An arginine stood out from one helix of the target, a DUF4254 domain-containing protein from an unclassified Actinomadura. The site around it took in helical surface, partly nonpolar, and an acidic loop. The binder was an antibody Fv. All structures and outcomes here were computed rather than measured, so every effect on binding is a prediction.

Target sequence: MGNPPTTGLTAETRELLTLIRDALDLPYAATPDGHERRKLLRNDNATRVVATLERVLEDETDLAIEVRVLRTILATDPVDYVTKDGEAGR

Starting design: VH: EVQLQQSGPELVKPGASVKISCKASGYISTIRRLNWVKQSPEKSLEWIGEMYIRTRYTTYNQNFKAKATLTVDQSSSTAYMQLKSLTSEDSAVYYCARLRRLKKGVKRTAMDVWGTGTTVTVSS VL: DIQMTQSPASLSASVGATVTITCRTSENIKNYLAWYQQRQGKSPQLLVYAASYLADGVPSRFSGSGSGTQYSLKINSLQSEDVARYYCQHTVLYPFTFGGGTQLEIK

Co-folded model of the target and the binder:
Amino acid sequence: MGNPPTTGLTAETRELLTLIRDALDLPYAATPDGHERRKLLRNDNATRVVATLERVLEDETDLAIEVRVLRTILATDPVDYVTKDGEAGR
Amino acid sequence: EVQLQQSGPELVKPGASVKISCKASGYISTIRRLNWVKQSPEKSLEWIGEMYIRTRYTTYNQNFKAKATLTVDQSSSTAYMQLKSLTSEDSAVYYCARLRRLKKGVKRTAMDVWGTGTTVTVSS
Amino acid sequence: DIQMTQSPASLSASVGATVTITCRTSENIKNYLAWYQQRQGKSPQLLVYAASYLADGVPSRFSGSGSGTQYSLKINSLQSEDVARYYCQHTVLYPFTFGGGTQLEIK
Repeated sequence: MGNPPTTGLTAETRELLTLIRDALDLPYAATPDGHERRKLLRNDNATRVVATLERVLEDETDLAIEVRVLRTILATDPVDYVTKDGEAGR
Repeated sequence: EVQLQQSGPELVKPGASVKISCKASGYISTIRRLNWVKQSPEKSLEWIGEMYIRTRYTTYNQNFKAKATLTVDQSSSTAYMQLKSLTSEDSAVYYCARLRRLKKGVKRTAMDVWGTGTTVTVSS
Repeated sequence: DIQMTQSPASLSASVGATVTITCRTSENIKNYLAWYQQRQGKSPQLLVYAASYLADGVPSRFSGSGSGTQYSLKINSLQSEDVARYYCQHTVLYPFTFGGGTQLEIK
């Protein structure tokens, strides 16, 4: 379970980790209804991330494929609530 | 070696529901990814969905999201698929199948164990 | 969805012949390709995974090949027990899809 011989992340690994972070670190909502929607979306995204990690760790799936899968999911189920002012940059 | 024993044939009326079982020899928790497949009378195969048994996370083919529900009972080592609002289009043989990576270092999966099949016939 | 186009739909050959079944895909599936055999009245059985690896217990007269968007299953020295329906399948992305199948008969 050691680090790879290099000290940096590959482009595909960095992209996957970025998508995982973005799926879980959702912006705060501006309204109470938005807070409820944020909670549900984050829960859904967590289960999607766990499935991605299961495939990467146990099935040794291609990282480029997993990047495509997660990017597609996030694009089709995006943040759909009003965020607080200044949240757009994440 | 894992074996998947499915429930017997079902003859049902339109509009009814049916629940198909898939019992694993040994503990079902040794199966990570269990899939379900429909085989039409014309012999075409269509993937219905997949469950990660440990977490119960389930992914459905969009064509089956309103039709099928996948569940598992760990204590009986049995997975289930319920089909609702049956029509003649649902008459088919249904299989459960284990999906896994068969060889360390080979990053591809396949359905290496298939259930015995369950014929569902929706009359009239 | 990834479309799997399998050909021929049926074929007939003599015992001892070599036959080839092909599977074309609508996009690169990176060798996430399996072949299944289904004998009359039985469940499918895995023959080949990862495009070219034989499943345990499969006779060496079966072989898989291909990459990208085109894959083949070859059966050398055809035997009478090889009468079956054959399917390709990908498991690269959801939904997983199957080819339309090939019915193999002995002359």

Binder residues carry H: for the heavy chain or L: for the light, target residues have no prefix, and numbering is sequential along each chain. At the start, that arginine, R68, formed a salt bridge with L:E27. Basic binder residues faced the target's acids: H:R32 paired with E54 and D59, H:R33 with D59, H:R54 with E54, H:R101 with E60 and L:K30 with D62. A script chose the swaps, and each design was built on and compared with the parent sequence, meaning the best design up to that point.

The first design made the swaps H:G105H/H:K107Y in CDR-H3, where the glycine had grazed E60 and the lysine had rested against it. The pair likely disfavored complex formation by a wide margin. No reliable bound arrangement emerged. Losing a positive charge beside the acidic loop, or the flexibility of glycine, could have been responsible, but the two were not separated.

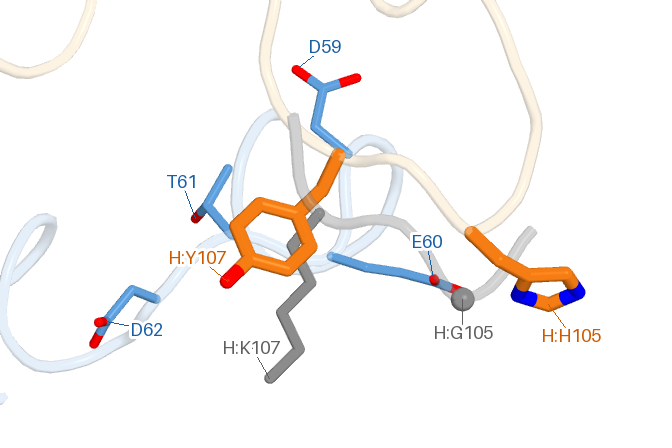
H:G105H/H:K107Y beside D59, E60, T61 and D62, with old side chains in gray, new ones in orange and target residues in blue. Dashes in these pictures mark polar contacts in a single prediction; some don't hold up in repeat predictions, and the text doesn't count them.

H:R101K changed a CDR-H3 arginine that lay against D59 and E60, formed a salt bridge with E60 and hydrogen-bonded to the backbone of E58. The predicted effect on binding was neutral, and the parent sequence stayed. Lysine kept both the salt bridge and the backbone bond, which probably let it stand in for arginine. Elsewhere, H:R33 came close to the like-charged R55.

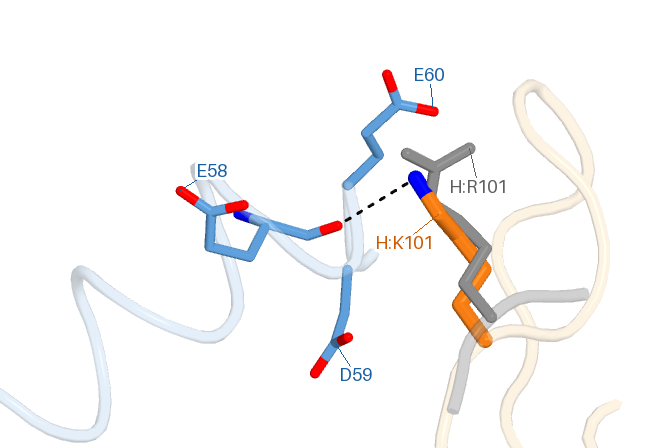
H:R101K with E58, D59 and E60.

H:R33E/H:R54F replaced a CDR-H1 arginine that touched R55 and paired with D59, and a CDR-H2 arginine that paired with E54. Note: this design was predicted to weaken the complex severely. It could not be placed on the target with confidence. Plausibly, glutamate repelled D59 while phenylalanine left E54 without that charged partner, though the share of each was unknown.

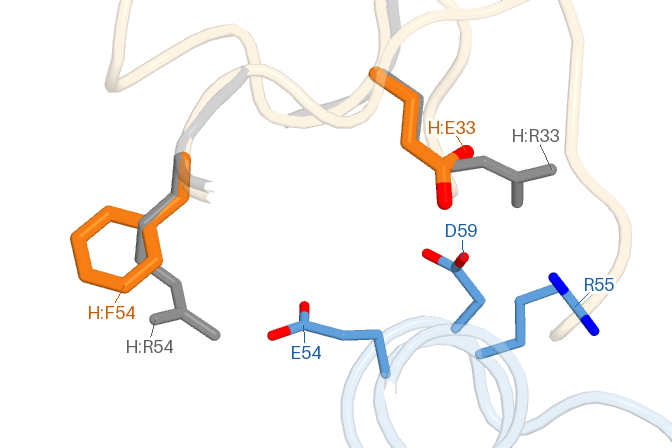
H:R33E/H:R54F laid onto the parent's pose, near E54, R55 and D59.

H:Y57F/L:L93D altered a CDR-H2 tyrosine lying on T47 and A51 and a CDR-L3 leucine lying on R68. Honestly, the mutant looked like an improvement in the model, and it became the parent sequence. H:F57 kept the tyrosine's contacts and also reached R48 and I73. L:D93 formed a salt bridge with R68, hydrogen-bonded to T72 and touched V69. A less polar ring on a largely nonpolar patch and an acid beside an arginine both made chemical sense, but neither was tested alone.

The surrounding interface shifted too. Framework residue H:K65 paired with D77, H:K107 reached T61 and L:Y94 reached V69, while H:R32 lost its bridge to E54 and L:Y32 its hydrogen bond to T61.

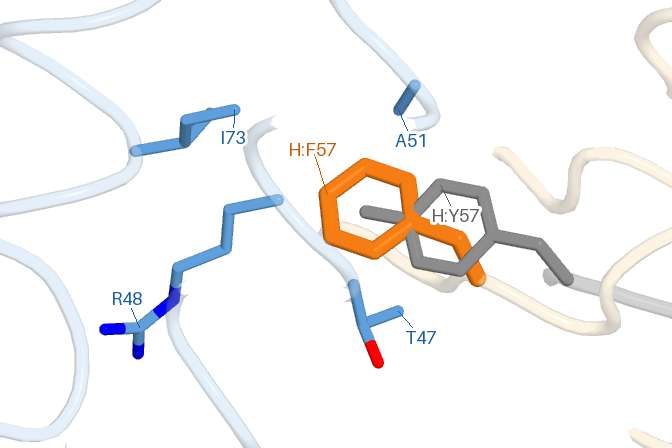
H:Y57F among T47, R48, A51 and I73.

H:R101I/L:Y32D changed the arginine that touched D59 and paired with E60, along with a CDR-L1 tyrosine resting on I65. By the model's reckoning, the variant was a much weaker binder than the parent sequence. It had no dependable pose to inspect. Isoleucine could offer the acidic loop neither a charge nor a side-chain hydrogen bond, and aspartate presumably made a poor neighbor for the nonpolar I65.

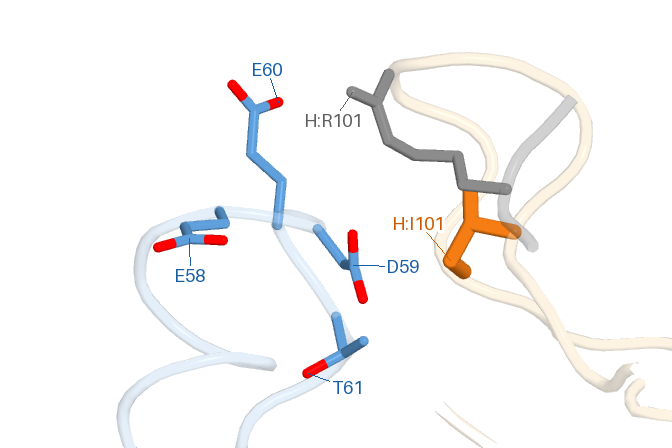
H:R101I beside E58, D59, E60 and T61.

H:R100K exchanged a CDR-H3 arginine that had no consistent contact with the target. What the variant did to predicted binding was essentially nothing, and it was not kept. The lysine also made no lasting contact, so the swap apparently preserved the charge without disturbing the interface.

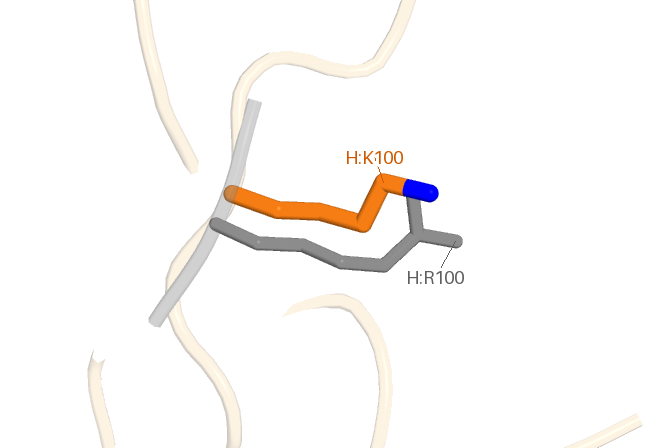
H:R100K, with no target residue near enough to draw.

H:K107G/L:Y32Q replaced the lysine lying along E60 and T61 and the tyrosine on I65. Together the swaps likely disfavored complex formation strongly. The model settled on no convincing complex. Glycine removed a basic side chain from beside the acidic loop, and glutamine lacked the broad ring that had covered I65; either loss might have mattered.

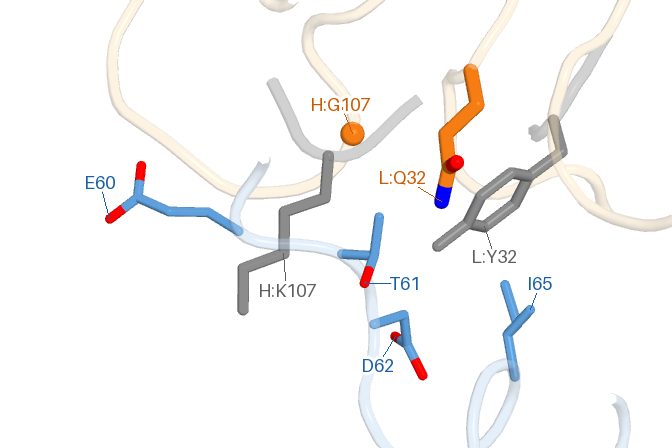
H:K107G/L:Y32Q with E60, T61, D62 and I65.

L:E27Y, in CDR-L1, replaced the glutamate that formed a salt bridge with R68. The computed effect on binding was highly detrimental. No trustworthy pose remained, but as this was a single swap, the loss could be assigned to this position. R68 apparently needed the negative charge here even with L:D93 nearby, and an aromatic ring was no substitute.

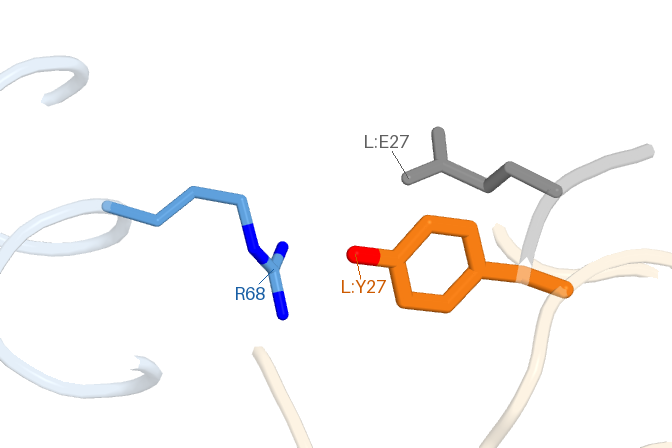
L:E27Y next to R68.

H:R32K/H:R33H changed neighboring CDR-H1 arginines. The first had paired with E58 and D59, and the second had paired with D59 while leaning on R55. Note: the swaps were expected to leave the strength of the complex about unchanged, so the parent sequence stayed. H:K32 held on to E58 alone, and H:H33 just brushed R55. Elsewhere, H:Y52 traded its hydrogen bond to R55 for contact with E54, H:K107 reached D62 and H:F57 left A51. The bridges to D59 seemed dispensable in this setting, or else the new contacts offset them.

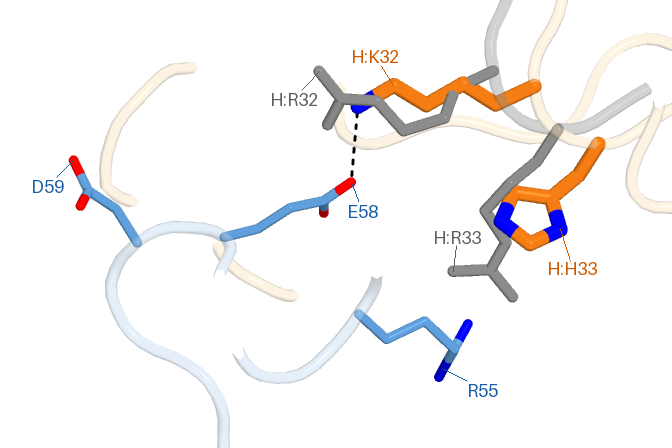
H:R32K/H:R33H near R55, E58 and D59.

L:Y94F removed the hydroxyl from a CDR-L3 tyrosine that sat against V69 and I73. Honestly, the modeled mutant looked like a wash, and it was not carried forward. Phenylalanine covered the same nonpolar residues, suggesting that the ring did the useful work. H:Y52 again exchanged its R55 hydrogen bond for contact with E54, while L:V92 met R68 and H:R101 drew away from D59.

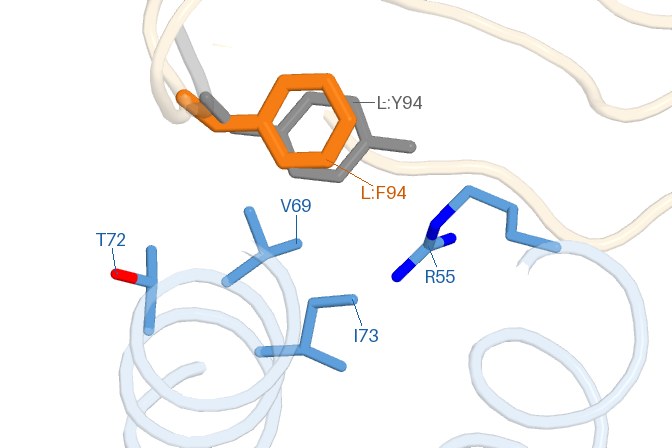
L:Y94F with R55, V69, T72 and I73.

L:D93R/L:Y94D replaced the aspartate engaging R68, V69 and T72, and the tyrosine on V69 and I73. By the model's reckoning, this variant bound far more weakly than the parent sequence. Its placement was too uncertain to read contacts from. The likely problems were a positive charge facing R68 and an acid pressed against nonpolar side chains.

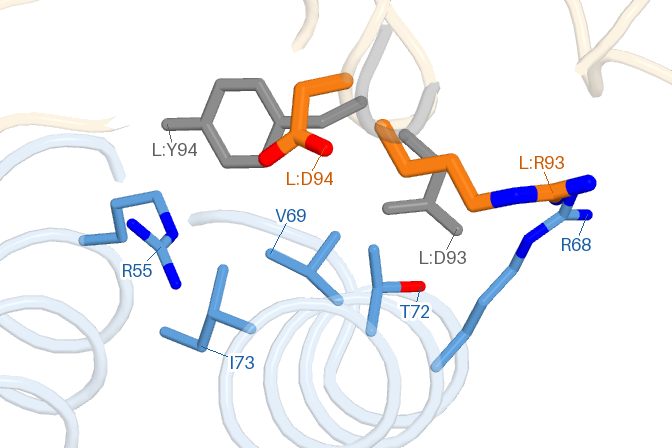
L:D93R/L:Y94D laid onto the parent's pose, with R55, R68, V69, T72 and I73.

H:F57D/L:V92T changed the ring lying across T47, R48, A51 and I73, and a CDR-L3 valine that only skimmed I65, R68 and V69. What the variant did to predicted binding was reduce it sharply. No credible bound structure came out. Both swaps made nonpolar positions polar. Losing the well-packed phenylalanine seemed the larger change, although this design did not isolate it.

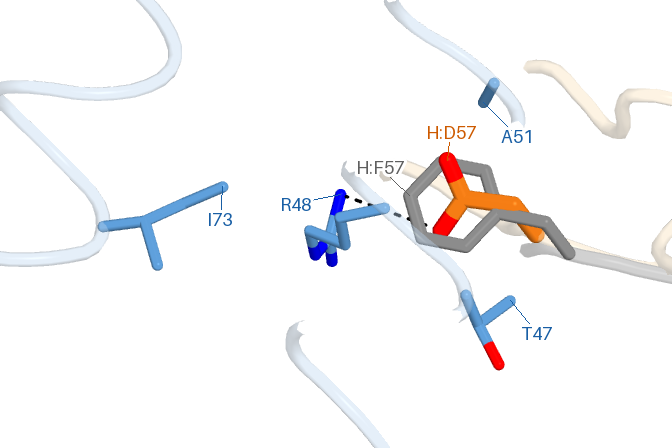
H:F57D among T47, R48, A51 and I73.

L:D93N/L:Y94I altered the aspartate bonded to R68 and T72 and the tyrosine covering V69 and I73. The pair likely disfavored complex formation. L:N93 retained only the contact with V69, and L:I94 merely grazed R48. H:K65 lost its bridge to D77, although H:R32 regained one to E54. Without the charge and the ring, CDR-L3 appeared to hold this helix more loosely.

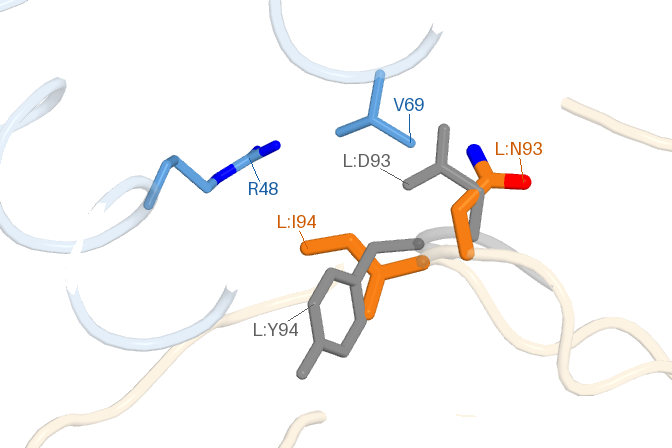
L:D93N/L:Y94I near R48 and V69, with the parent binder laid onto the new pose.

H:R33H/L:Y94W replaced the arginine that touched R55 and paired with D59, and the tyrosine on V69 and I73. The predicted effect on binding was strongly detrimental, with no well-defined pose. Because H:R33H had been tolerated alongside H:R32K, suspicion fell on tryptophan being too bulky for the space. The histidine could, however, have behaved differently in this combination.

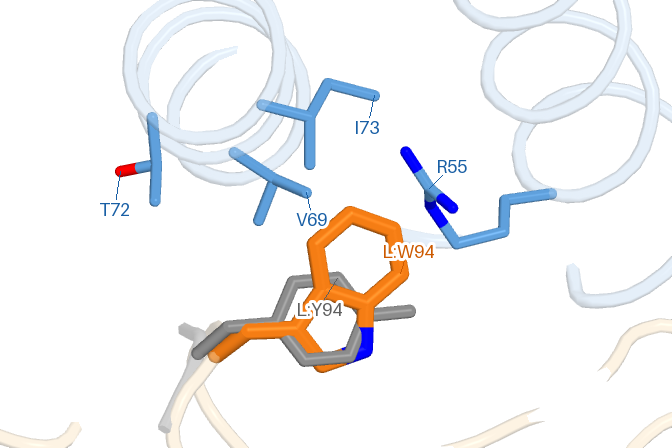
L:Y94W laid onto the parent's pose, with R55, V69, T72 and I73.

H:R101K came up again, now on the parent carrying H:Y57F/L:L93D, where the arginine touched D59 and formed a salt bridge with E60. Note: here the swap was predicted to strengthen the complex, and the design became the parent sequence. H:K101 hydrogen-bonded to the backbone of E60, and H:K107 extended its contacts to D62. With a salt bridge gone, these contacts did not clearly explain the gain. The same swap had been neutral earlier, so its value seemed to depend on the rest of the interface.

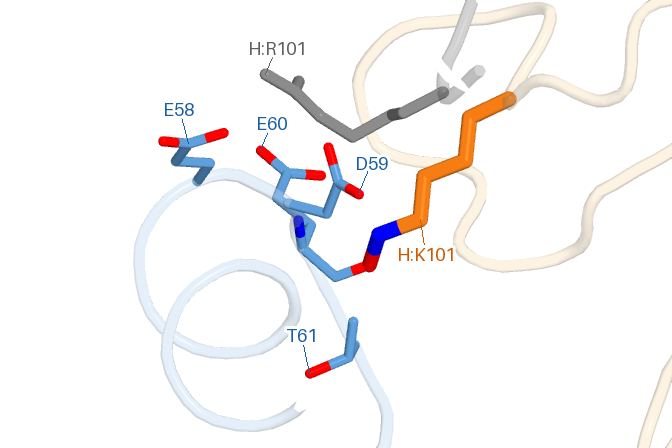
H:R101K beside E58, D59, E60 and T61.

H:T55R/L:D93N changed a CDR-H2 threonine in faint contact with E54 and the aspartate engaging R68, V69 and T72. Honestly, the mutant looked like a step backward in the prediction. H:R55 made a new salt bridge with E54, while L:N93 kept V69 and the hydrogen bond to T72 but lost R68. H:F57 slipped from R48 and I73 toward V50, and H:R32 packed less against E58. Both designs containing L:D93N had fared worse, which pointed to the value of that charge, though each included another swap.

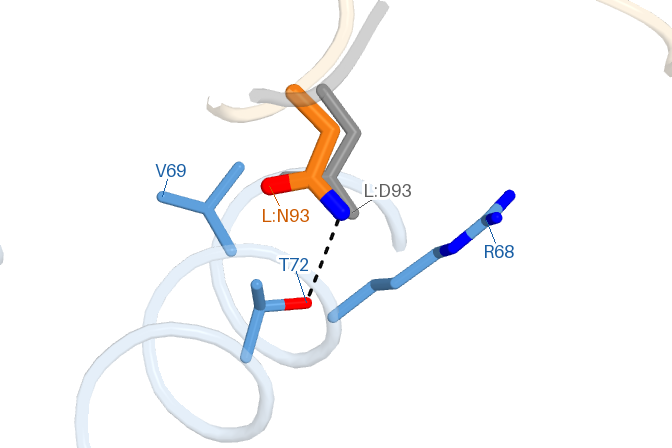
L:D93N with R68, V69 and T72.

H:Y52H/H:T55V, both in CDR-H2, replaced a tyrosine that lay against and hydrogen-bonded to R55, and the threonine that brushed E54. By the model's reckoning, the variant was a stronger binder than the parent sequence, and it took over that role. H:H52 preserved the hydrogen bond to R55, and both new side chains settled against A51. Closer nonpolar packing around this small alanine was a plausible reason, with the credit belonging to the pair.

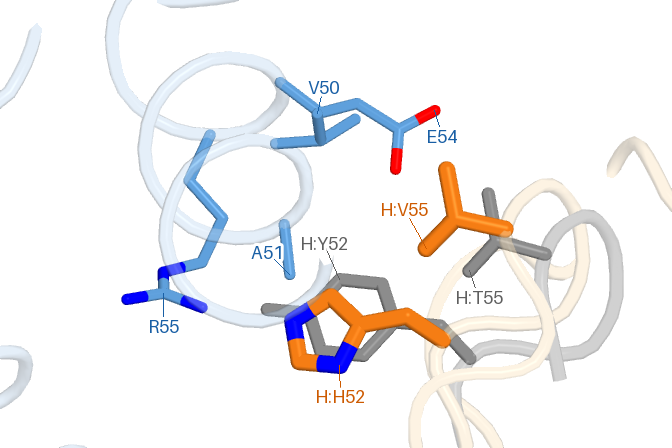
H:Y52H/H:T55V with V50, A51, E54 and R55.

H:T109L/L:F96Y altered a CDR-H3 threonine and a CDR-L3 phenylalanine, neither of which consistently touched the target in the parent. What the variant did to computed binding was reduce it, and it was dropped. H:L109 reached D59, while L:Y96 still made no stable contact. H:R33 gained a bridge to D59, and H:K101 bonded to E60 and the backbone of E58. In exchange, H:R32 lost its bridge to E58, H:K107 left T61 and L:K30 left I65. This mix of gains and losses did not readily account for the decline.

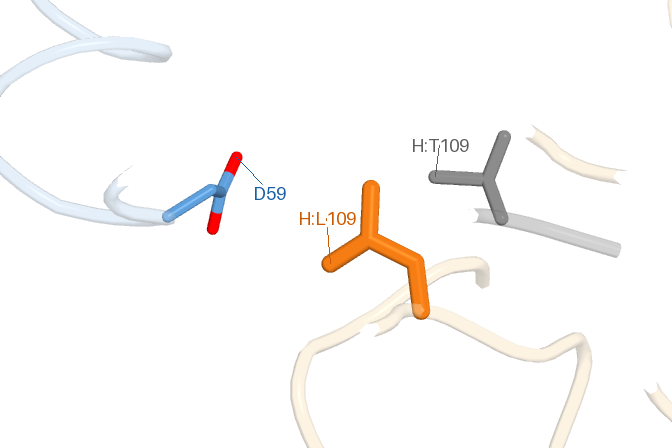
H:T109L next to D59.

The best design overall carried H:Y52H/H:T55V/H:Y57F/H:R101K/L:L93D. It was predicted to be far better than the start, and its interface was modeled with moderate confidence.

Final design: VH: EVQLQQSGPELVKPGASVKISCKASGYISTIRRLNWVKQSPEKSLEWIGEMHIRVRFTTYNQNFKAKATLTVDQSSSTAYMQLKSLTSEDSAVYYCARLRKLKKGVKRTAMDVWGTGTTVTVSS VL: DIQMTQSPASLSASVGATVTITCRTSENIKNYLAWYQQRQGKSPQLLVYAASYLADGVPSRFSGSGSGTQYSLKINSLQSEDVARYYCQHTVDYPFTFGGGTQLEIK

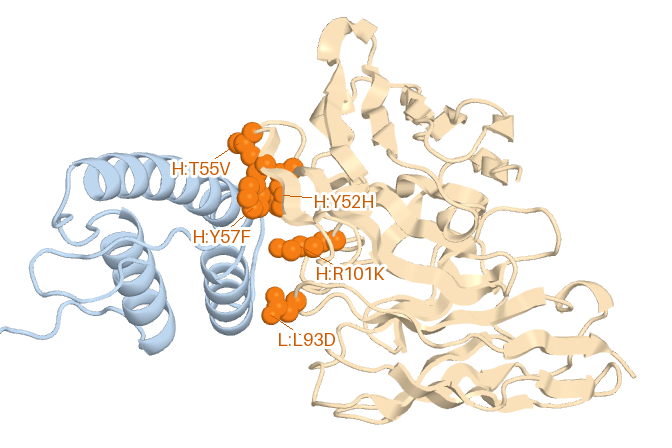
The whole final complex, with the target in pale blue, the binder in pale orange and side chains that differ from the start as orange spheres.

Against this target, the predictions favored acids facing R68, at both L:E27 and L:D93, with the aspartate also hydrogen-bonding to T72. The evidence was cleanest for L:E27, which was swapped alone. The target's own acids called for basic partners: H:R54 at E54, H:R32 at E58, H:K107 along E60 to D62, L:K30 at D62 and H:K65 at D77. Lysine at H:101 matched or bettered arginine, depending on the parent. Adding a salt bridge did not by itself guarantee a better design.

On the helical faces, the predictions favored nonpolar or aromatic side chains of fitting size. These were phenylalanine at H:57 across T47, R48, A51 and I73, tyrosine or phenylalanine at L:94 against V69 and I73, and tyrosine at L:32 on I65. H:H52 and H:V55 together suited A51, with the histidine keeping a hydrogen bond to R55.

The predictions argued against removing or reversing the negative charges at R68, taking the positive charge from H:54, H:101 or H:107, putting polar or acidic residues in place of the rings at H:57, L:32 or L:94, and using isoleucine or tryptophan at L:94. Most of these cautions came from paired swaps, so they held more firmly for the combinations than for any one position.